The target is a BED-type domain-containing protein from hard ticks (Ixodidae), possibly a single domain of it, and the binder is a nanobody.

Target sequence: MSKLRGYKESYVKFGFANIGGKPQCVLCGEVLALSSMVPTKLTRHLRTNHPSYQDKDIEFFETKKRQLESQKLDNPNKLASSADAIKASYMLSYHVAKQMKPHTICETLLMPCMKDVVGAVIGKEHVKKLDKIPWSNDTVARRIREMASDVQDQALG

Starting nanobody: QVQLVESGGGLVQAGGSLRLSCAASGSTFYIPYRGWYRQAPGKQRELVATILSDGNTFYADSVKGRFTISRDNAKNTVYLQMNSLKPEDTAVYYCRHKETGYDDDYDYWGQGTQVTVSS

Here is the predicted structure of the unmutated complex.
């Protein structure tokens, strides 16, 4: 995808901060999908969920953003549970790298096998949880590169 | 599937207190964002308070200092303690449970509970 869907600092005027590459509303804490990282959808959330805040200036939202960030510092041990899904992605990627397997086995082998096991043993309604863990070929490749870079930094430092 | 049951609404005099409860049951796909919203007659539904999985809380300015959101994970229940109630707080209060995945959402709302504050 050649289009840019990254957070832009100017998006604070719509009441959004960046959390893990996704937009987080500074008024209610709701995290929207990455596909919502565009001005029209950020404005729609403000209009439909926070109509009384539509006319607030950027300084108001900057203050709310700072308050959000301060709350995280006050409670460093209470990180978002969405970190568990990301942690699962890193744990899977670590095993792939440790076993020196192609990163593509996550989509071609591991995910199909895990879906079958979860469906048969735990229940079919739980299979969707596996579909939502970020273990696409590109994600796993990125995770492996990140972990390899971190190991190299530790060895050189 | 998630099912939400609200309770604790009713009629109360201005200055009084109520505690709303929202019990959740069923299976989840992602860790939920939980909260309370309210809708007065002829007005849009608005945020009251939310609590994230990490314990961070958010409040509408109109209720800050008077309302407290909390949860009991053992009971899968979220509470809204409403103190110093004003006639302006009269509304139907809805519990929300939202799960946001990588590229999809599951958004559940309760049926609502009436809160009426008389002067």
């Amino acid at each position: 995808m050649s289009k840019l869907r990254g957070y832009k600092e100017s998006y604070v005027k719509f009441g959004f901060a960046n959390i893990g590459g996704k937009p987080q509303c500074v008024l209610c804490g709701e995290v929207l999908a990455l596909s919502s990282m565009v001005p029209t959808k950020l404005t729609r959330h403000l209009r439909t969920n926070h109509p009384s805040y539509q006319d607030k200036d950027i300084e108001f939202f900057e203050t709310k953003k700072r308050q959000l960030e301060s709350q995280k510092l006050d409670n460093p041990n209470k990180l978002a549970s969405s970190a568990d899904a990301i942690k699962a992605s890193y744990m899977l990627s670590y095993h792939v790298a440790k076993q020196m397997k192609p990163h593509t086995i996550c989509e071609t082998l591991l995910m199909p096998c895990m879906k079958d096991v979860v469906g048969a043993v735990i229940g079919k309604e739980h299979v969707k949880k596996l579909d939502k863990i970020p273990w696409s070929n590109d994600t796993v490749a990125r995770r492996i590169r990140e972990m390899a870079s971190d190991v190299q930094d530790q060895a050189l430092g | 599937q998630v099912q939400l049951v609200e309770s604790g609404g009713g009629l109360v005099q201005a200055g009084g207190s109520l505690r709303l409860s929202c019990a959740a049951s069923g299976s989840t796909f992602y860790i939920p964002y939980r909260g309370w919203y309210r809708q007065a007659p002829g007005k849009q539904r608005e945020l009251v308070a939310t609590i994230l999985s990490d314990g961070n809380t958010f409040y509408a300015d109109s209720v800050k200092g008077r309302f407290t959101i909390s949860r009991d994970n053992a009971k899968n229940t979220v509470y809204l303690q409403m103190n110093s109630l004003k006639p302006e707080d009269t509304a139907v209060y809805y519990c929300r449970h939202k799960e946001t995945g990588y590229d999809d959402d599951y958004d559940y709302w309760g049926q609502g509970t009436q809160v009426t504050v008389s002067s």

Numbering runs sequentially along each chain, with no antibody scheme. Every structure and outcome here is a model prediction, and experiments might show something different.

The starting nanobody sits on the target's loop from Leu27 to Val31. From the binder's CDR2, Thr50 hydrogen-bonds to the backbone of Cys28, Leu52 rests on Gly29, and Phe58 covers Leu27, Cys28, Gly29 and Leu68. From CDR3, Arg96 and Lys98 form salt bridges with the target's Glu30. The framework also takes part, with Leu47 against Cys28 and His50, and Asp61 paired with the target's Lys64.

## Trial 1: R34M

The binder's Arg34, in CDR1, has no steady contact with the target. If we introduce R34M, should we expect the binder to improve?

Result: Yes, an improvement is expected. The pose shifts, but Met34 makes no steady contact either, so the contacts do not explain the gain. Removing a charge may affect the nanobody's own structure. R34M joins the running best.

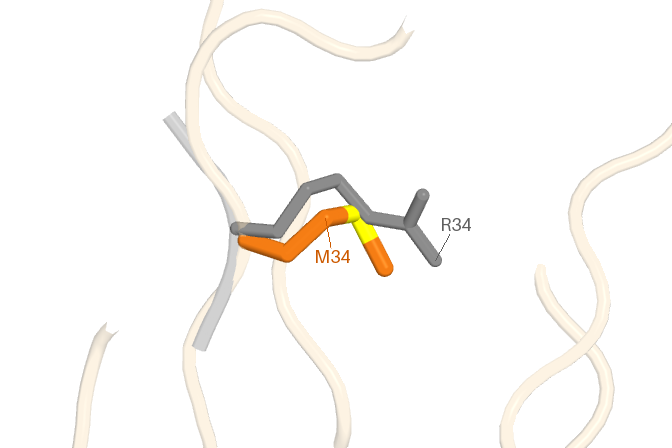
R34M with the old binder laid onto the new pose, the old side chain gray and the new one orange; target residues are blue in close-ups, but none is near enough to appear here. Throughout, dashed lines are the polar contacts of just the one model drawn; a bond that most other predictions lack is treated as absent in the text.

## Trial 2: Y30G+D103Y

The binder's Tyr30, in CDR1, has no steady target contact, while Asp103, in CDR3, grazes the target's Ala33 and Ser35. Does Y30G+D103Y strengthen predicted binding?

Result: No, predicted binding gets weaker. The pose moves, Gly30 finds no partner, and Tyr103 only brushes Ala33. Glycine may loosen CDR1, or a ring may suit position 103 poorly. Neither substitution is kept.

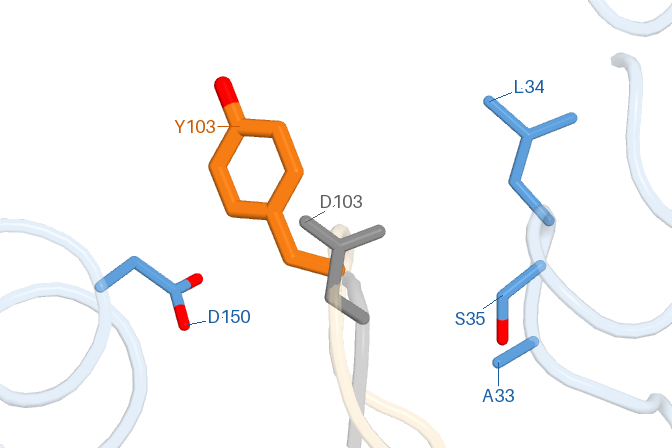
D103Y beside the target's Ala33, Leu34, Ser35 and Asp150.

## Trial 3: T100D+Y102R

In the binder's CDR3, Thr100 lightly touches the target's Val31, and Tyr102 skims Lys22, Ala33 and Leu34. Should T100D+Y102R be considered a predicted gain-of-binding variant?

Result: Yes, it gains binding in the model. Asp100 still just reaches Val31, and Arg102 grazes Val31 and Ala33. The pose shifts, and the backbone of the binder's Thr57 gains a hydrogen bond to the target's Gln71. The benefit may lie in this reseating, though neither substitution can be credited alone. Both are carried forward.

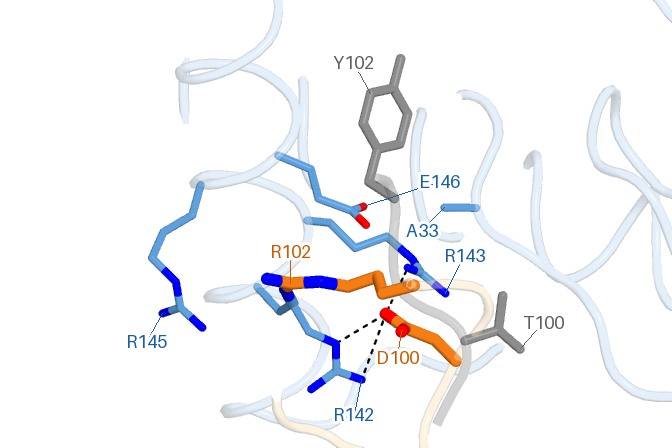
T100D+Y102R with the target's Ala33, Arg142, Arg143, Arg145 and Glu146, the old binder laid onto the new pose.

## Trial 4: Y30W+N56R

The binder's Tyr30 still lacks a steady partner, and Asn56, in CDR2, makes only glancing contact with the target's Gln71 and Lys72. Should we expect Y30W+N56R to boost binding?

Result: Yes, a boost is predicted. Trp30 packs against the target's Pro134, and Arg56 lies along Leu68 and Lys72. The larger side chains probably bury more surface, together outweighing the repulsion between Arg56 and Lys72. Both enter the running best.

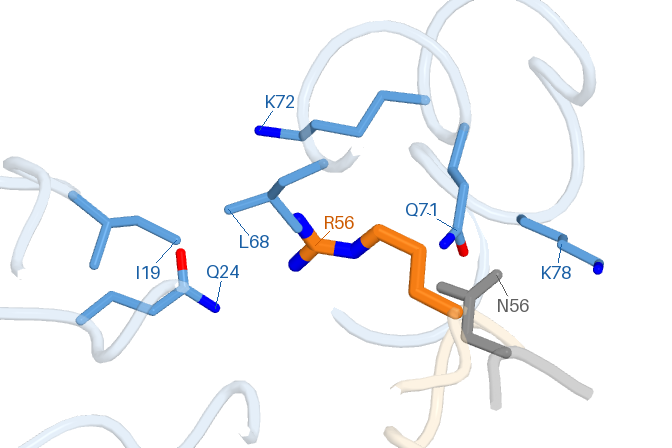
N56R among the target's Ile19, Gln24, Leu68, Gln71, Lys72 and Lys78.

## Trial 5: D54N+D103F

The binder's Asp54, in CDR2, brushes the target's Lys78, Leu79, Ser81 and Ser82, and Asp103 now hydrogen-bonds to Ser35. Which direction does predicted binding move with D54N+D103F?

Result: Sharply downward. In a shifted pose, Asn54 has no steady contact and Phe103 only grazes Lys22. The binder's Arg56 trades packing on Lys72 for a hydrogen bond to Gln71. Phenylalanine cannot replace the bond to Ser35, and losing two negative charges near a lysine-rich surface may add to the cost. The pair is dropped.

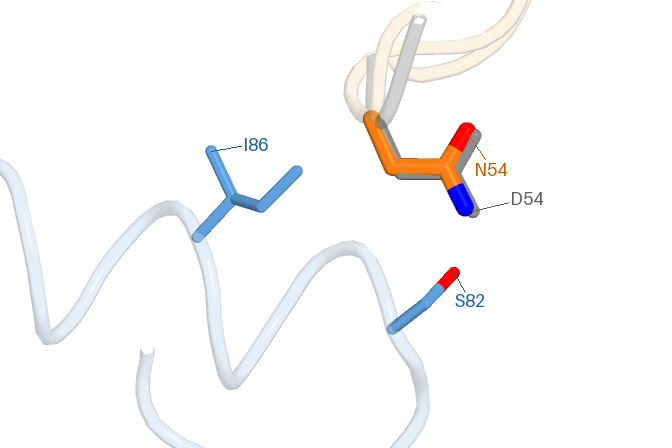
D54N near the target's Ser82 and Ile86, the old binder laid onto the new pose.

## Trial 6: S53L+D100T

The binder's Ser53, in CDR2, hydrogen-bonds to the target's Ser82, while Asp100 makes slight contact with Val31. Is the S53L+D100T variant, which restores the original threonine, predicted to be a stronger binder?

Result: Yes, it is modelled as stronger. Leu53 nestles against Ile86, Lys87 and Tyr90 on a target helix, and Thr100 packs against Val31. As the pose shifts, the binder's Trp30 settles on Tyr90 and Met91, and its Tyr37 hydrogen-bonds to Asn49. The new hydrophobic cluster plausibly more than repays the loss of the Arg96 salt bridge to Glu30 and of Arg56 packing on Lys72. Both substitutions are kept.

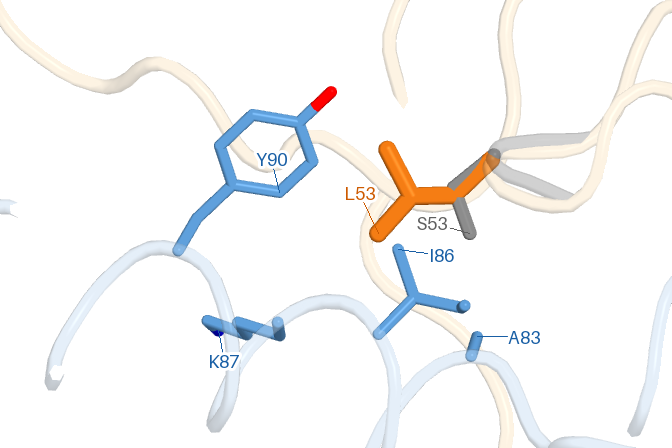
S53L with the target's Ala83, Ile86, Lys87 and Tyr90, the old binder laid onto the new pose.

## Trial 7: P32I

The binder's Pro32, in CDR1, rests on the target's Ala83. If we introduce P32I, should we expect an improvement?

Result: No, expect a large decline. Ile32 packs against Lys87 instead, and the binder's Leu53 loses its contact with that residue. New contacts elsewhere, including a restored salt bridge from Arg96 to Glu30, do not compensate. Proline probably shapes CDR1 and fits a space that isoleucine crowds, and it stays.

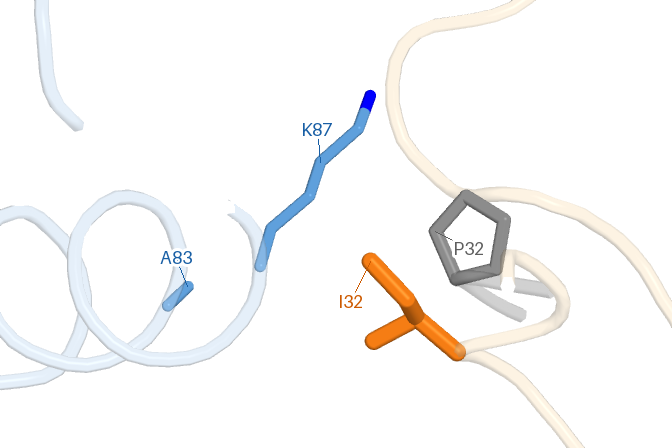
P32I beside the target's Ala83 and Lys87.

## Trial 8: L53S+D103Y

The binder's Leu53 sits against the target's Ile86, Lys87 and Tyr90, and Asp103 bonds to Ser35. Does L53S+D103Y strengthen binding in the model?

Result: No, predicted binding gets much weaker. Neither new residue holds a steady contact. The pose changes, pulling the binder's Trp30 off Tyr90 and Met91 and breaking the bond from Tyr37 to Asn49. Serine is probably too small and polar to support the helix cluster, but the lost Ser35 bond may share the blame. The running best stands.

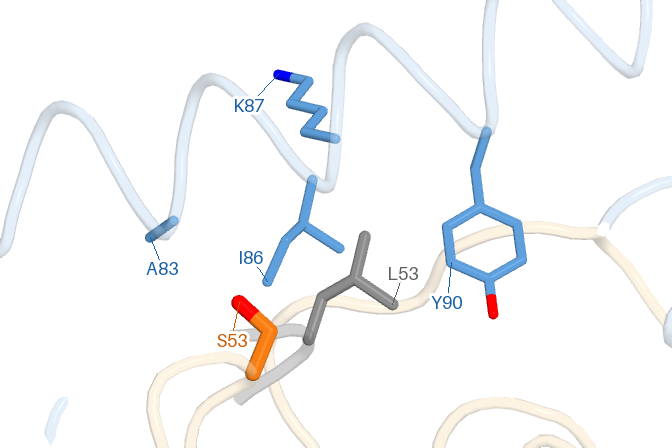
L53S with the target's Ala83, Ile86, Lys87 and Tyr90.

## Trial 9: R102Y

The binder's Arg102 now lies close to the target's Lys87, a like charge. Should R102Y, a return to the starting residue, count as a predicted gain of binding?

Result: No, it loses binding in the model. Tyr102 only skims Lys22 and Ala33, and the binder's Tyr37 and Leu47 lose their hydrogen bonds with the target's Asn49. Relieving an apparent repulsion brings no net benefit, perhaps because arginine indirectly supports the framework's seating. Arg102 is retained.

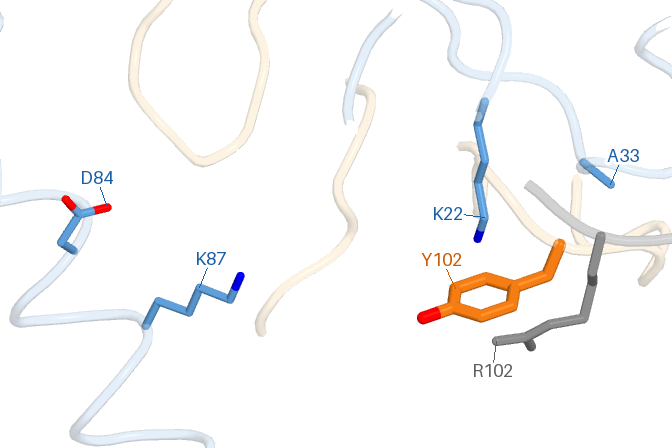
R102Y among the target's Lys22, Ala33, Asp84 and Lys87.

## Trial 10: L53I+R102Y

The binder's Leu53 spans the target's Ile86, Lys87 and Tyr90, with Arg102 also near Lys87. Should we expect L53I+R102Y to boost binding?

Result: No, a decline is predicted. Ile53 keeps only Ile86, perhaps because branching nearer the backbone shortens its reach. Tyr102 hydrogen-bonds to the target's Asp84, but the framework bonds to Asn49 disappear again. Since R102Y loses ground by itself, the cost of isoleucine is unclear. Neither is adopted.

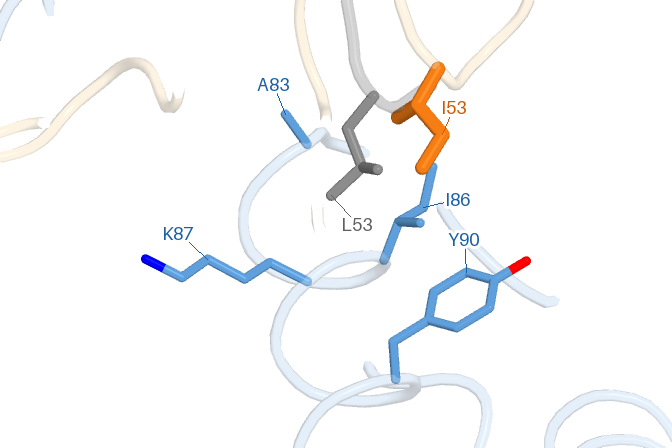
L53I against the target's Ala83, Ile86, Lys87 and Tyr90.

## Trial 11: L52R+G101V

The binder's Leu52 lies on the target's Gly29, and the backbone of Gly101 hydrogen-bonds to Lys22 and to the backbone of Val31. Which way does modelled binding move with L52R+G101V?

Result: Steeply downward. No reliable pose emerges, so the new contacts are unknown. Arginine may bring too much bulk and charge to a snug site, or valine may obstruct the close backbone approach that glycine allows. Both are discarded.

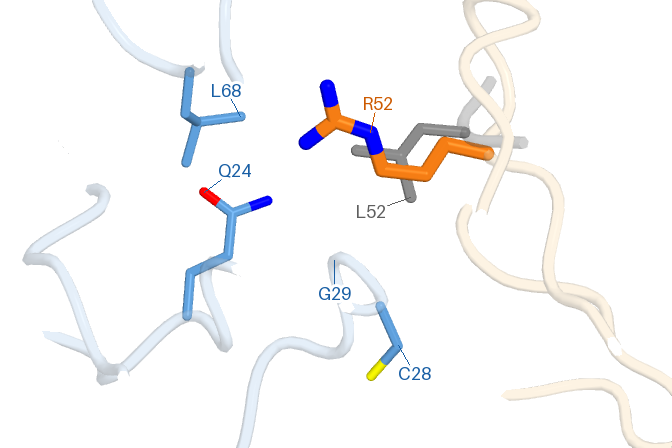
L52R with the target's Gln24, Cys28, Gly29 and Leu68.

## Trial 12: E99Q

The binder's Glu99, in CDR3, forms a salt bridge with the target's Lys87 but also sits near the negative Asp84. Is the E99Q variant expected to be a stronger binder?

Result: No, it is predicted to bind about as well. Gln99 only brushes Lys87. Neutralizing this side chain removes an attraction and a repulsion together, and the effects may cancel. The running best keeps Glu99.

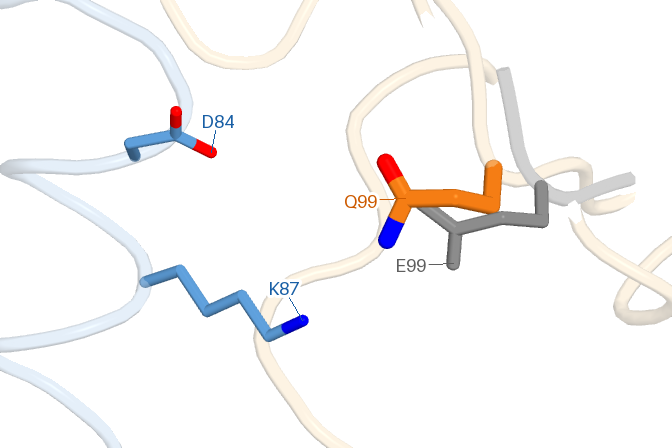
E99Q beside the target's Asp84 and Lys87.

## Trial 13: L53F+T100Y

The binder's Leu53 covers the target's Ile86, Lys87 and Tyr90, while Thr100 rests on Val31. If we introduce L53F+T100Y, should we expect the binder to improve?

Result: No, expect a steep decline. Tyr100 packs against Val31 and hydrogen-bonds to its backbone, but the pose shifts and Phe53 leaves the helix patch, merely grazing Lys132. The binder's Trp30 also loses Tyr90 and Met91. One or both rings may be too bulky for the previous arrangement, and neither is kept.

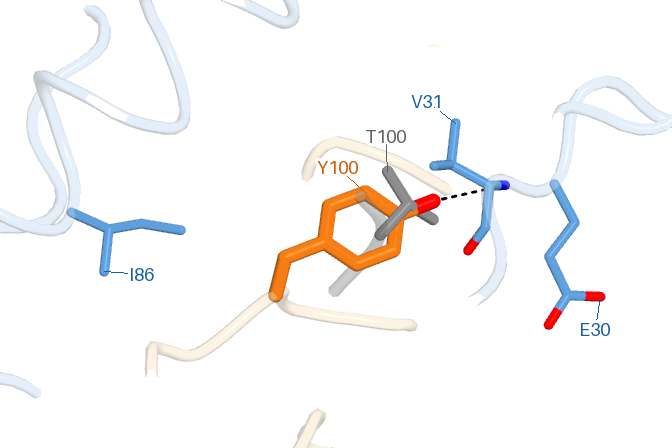
T100Y with the target's Glu30, Val31 and Ile86, the old binder laid onto the new pose.

## Trial 14: K98N+R102F

The binder's Lys98 packs against the target's Glu30 and forms a salt bridge with it, while Arg102 neighbors Lys87. Does K98N+R102F strengthen computed binding?

Result: No, predicted binding gets far weaker. Asn98 hardly reaches Glu30, Phe102 has no steady partner, and the altered pose takes the binder's Trp30 away from Tyr90 and Met91. The lost salt bridge is a plausible cause, although removing Arg102 may also contribute. The running best is unchanged.

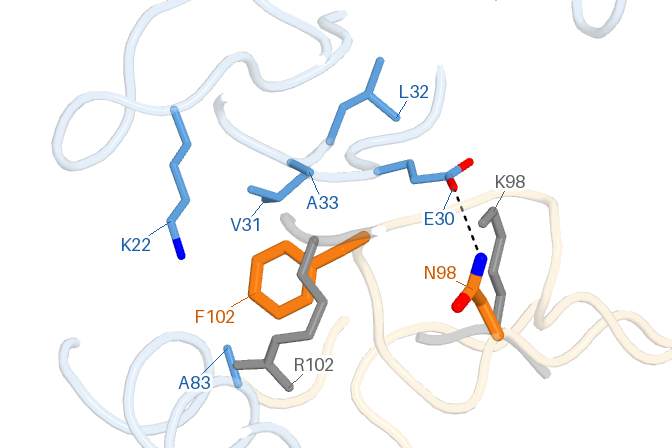
K98N+R102F with the target's Lys22, Glu30, Val31, Leu32, Ala33 and Ala83, the old binder laid onto the new pose.

## Trial 15: R102P

The binder's Arg102, near the target's Lys87, directly follows the backbone bonds made by Gly101. Should R102P be considered a predicted gain-of-binding variant?

Result: No, it loses a great deal of binding in the model. Pro102 makes no steady contact and the pose shifts, breaking the framework bonds to the target's Asn49 and lifting the binder's Leu53 off Ile86. As with tyrosine, the loss of arginine may unsettle the seating, and proline may further distort CDR3. The substitution is not kept.

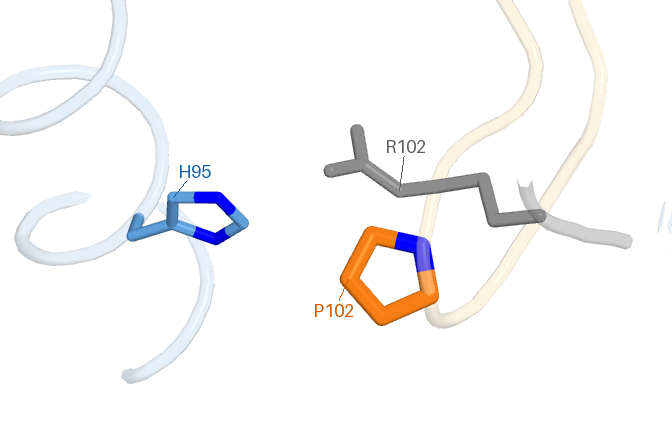
R102P with the target's His95, the old binder laid onto the new pose.

## What the predictions favor

The best design overall comes from trial 6 and carries Y30W+R34M+S53L+N56R+Y102R. It is predicted to bind far better than the start, with moderate confidence in the modelled interface.

Final nanobody: QVQLVESGGGLVQAGGSLRLSCAASGSTFWIPYMGWYRQAPGKQRELVATILLDGRTFYADSVKGRFTISRDNAKNTVYLQMNSLKPEDTAVYYCRHKETGRDDDYDYWGQGTQVTVSS

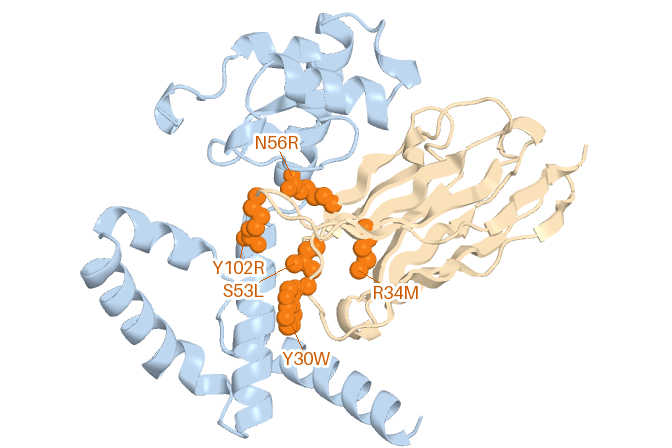
The whole final complex, with the target pale blue, the binder pale orange and the side chains that differ from the start as orange spheres.

The predictions favor a binder that grips both the target's Leu27 to Val31 loop and its helix from Ala83 to Met91. At the loop, the binder offers hydrophobic Leu52 and Phe58, positive Lys98 against Glu30, compact Thr100 against Val31, and Gly101 for backbone bonding. At the helix, the favored residues are a large aromatic Trp30, a rigid Pro32 and a medium-sized aliphatic Leu53. Around these, Asp103 bonds to the target's Ser35, and the framework's Tyr37 and Leu47 bond to Asn49. Many of these preferences rest on paired substitutions or on contacts alone.

Single substitutions favor methionine over arginine at binder position 34 and arginine over tyrosine or proline at 102, though direct contacts explain neither. Position 99 accepts glutamate or glutamine. The predictions argue against isoleucine at 32 and, less firmly because other changes came with them, against aromatics at 103, serine or phenylalanine at 53, asparagine at 98, and arginine at 52 combined with valine at 101.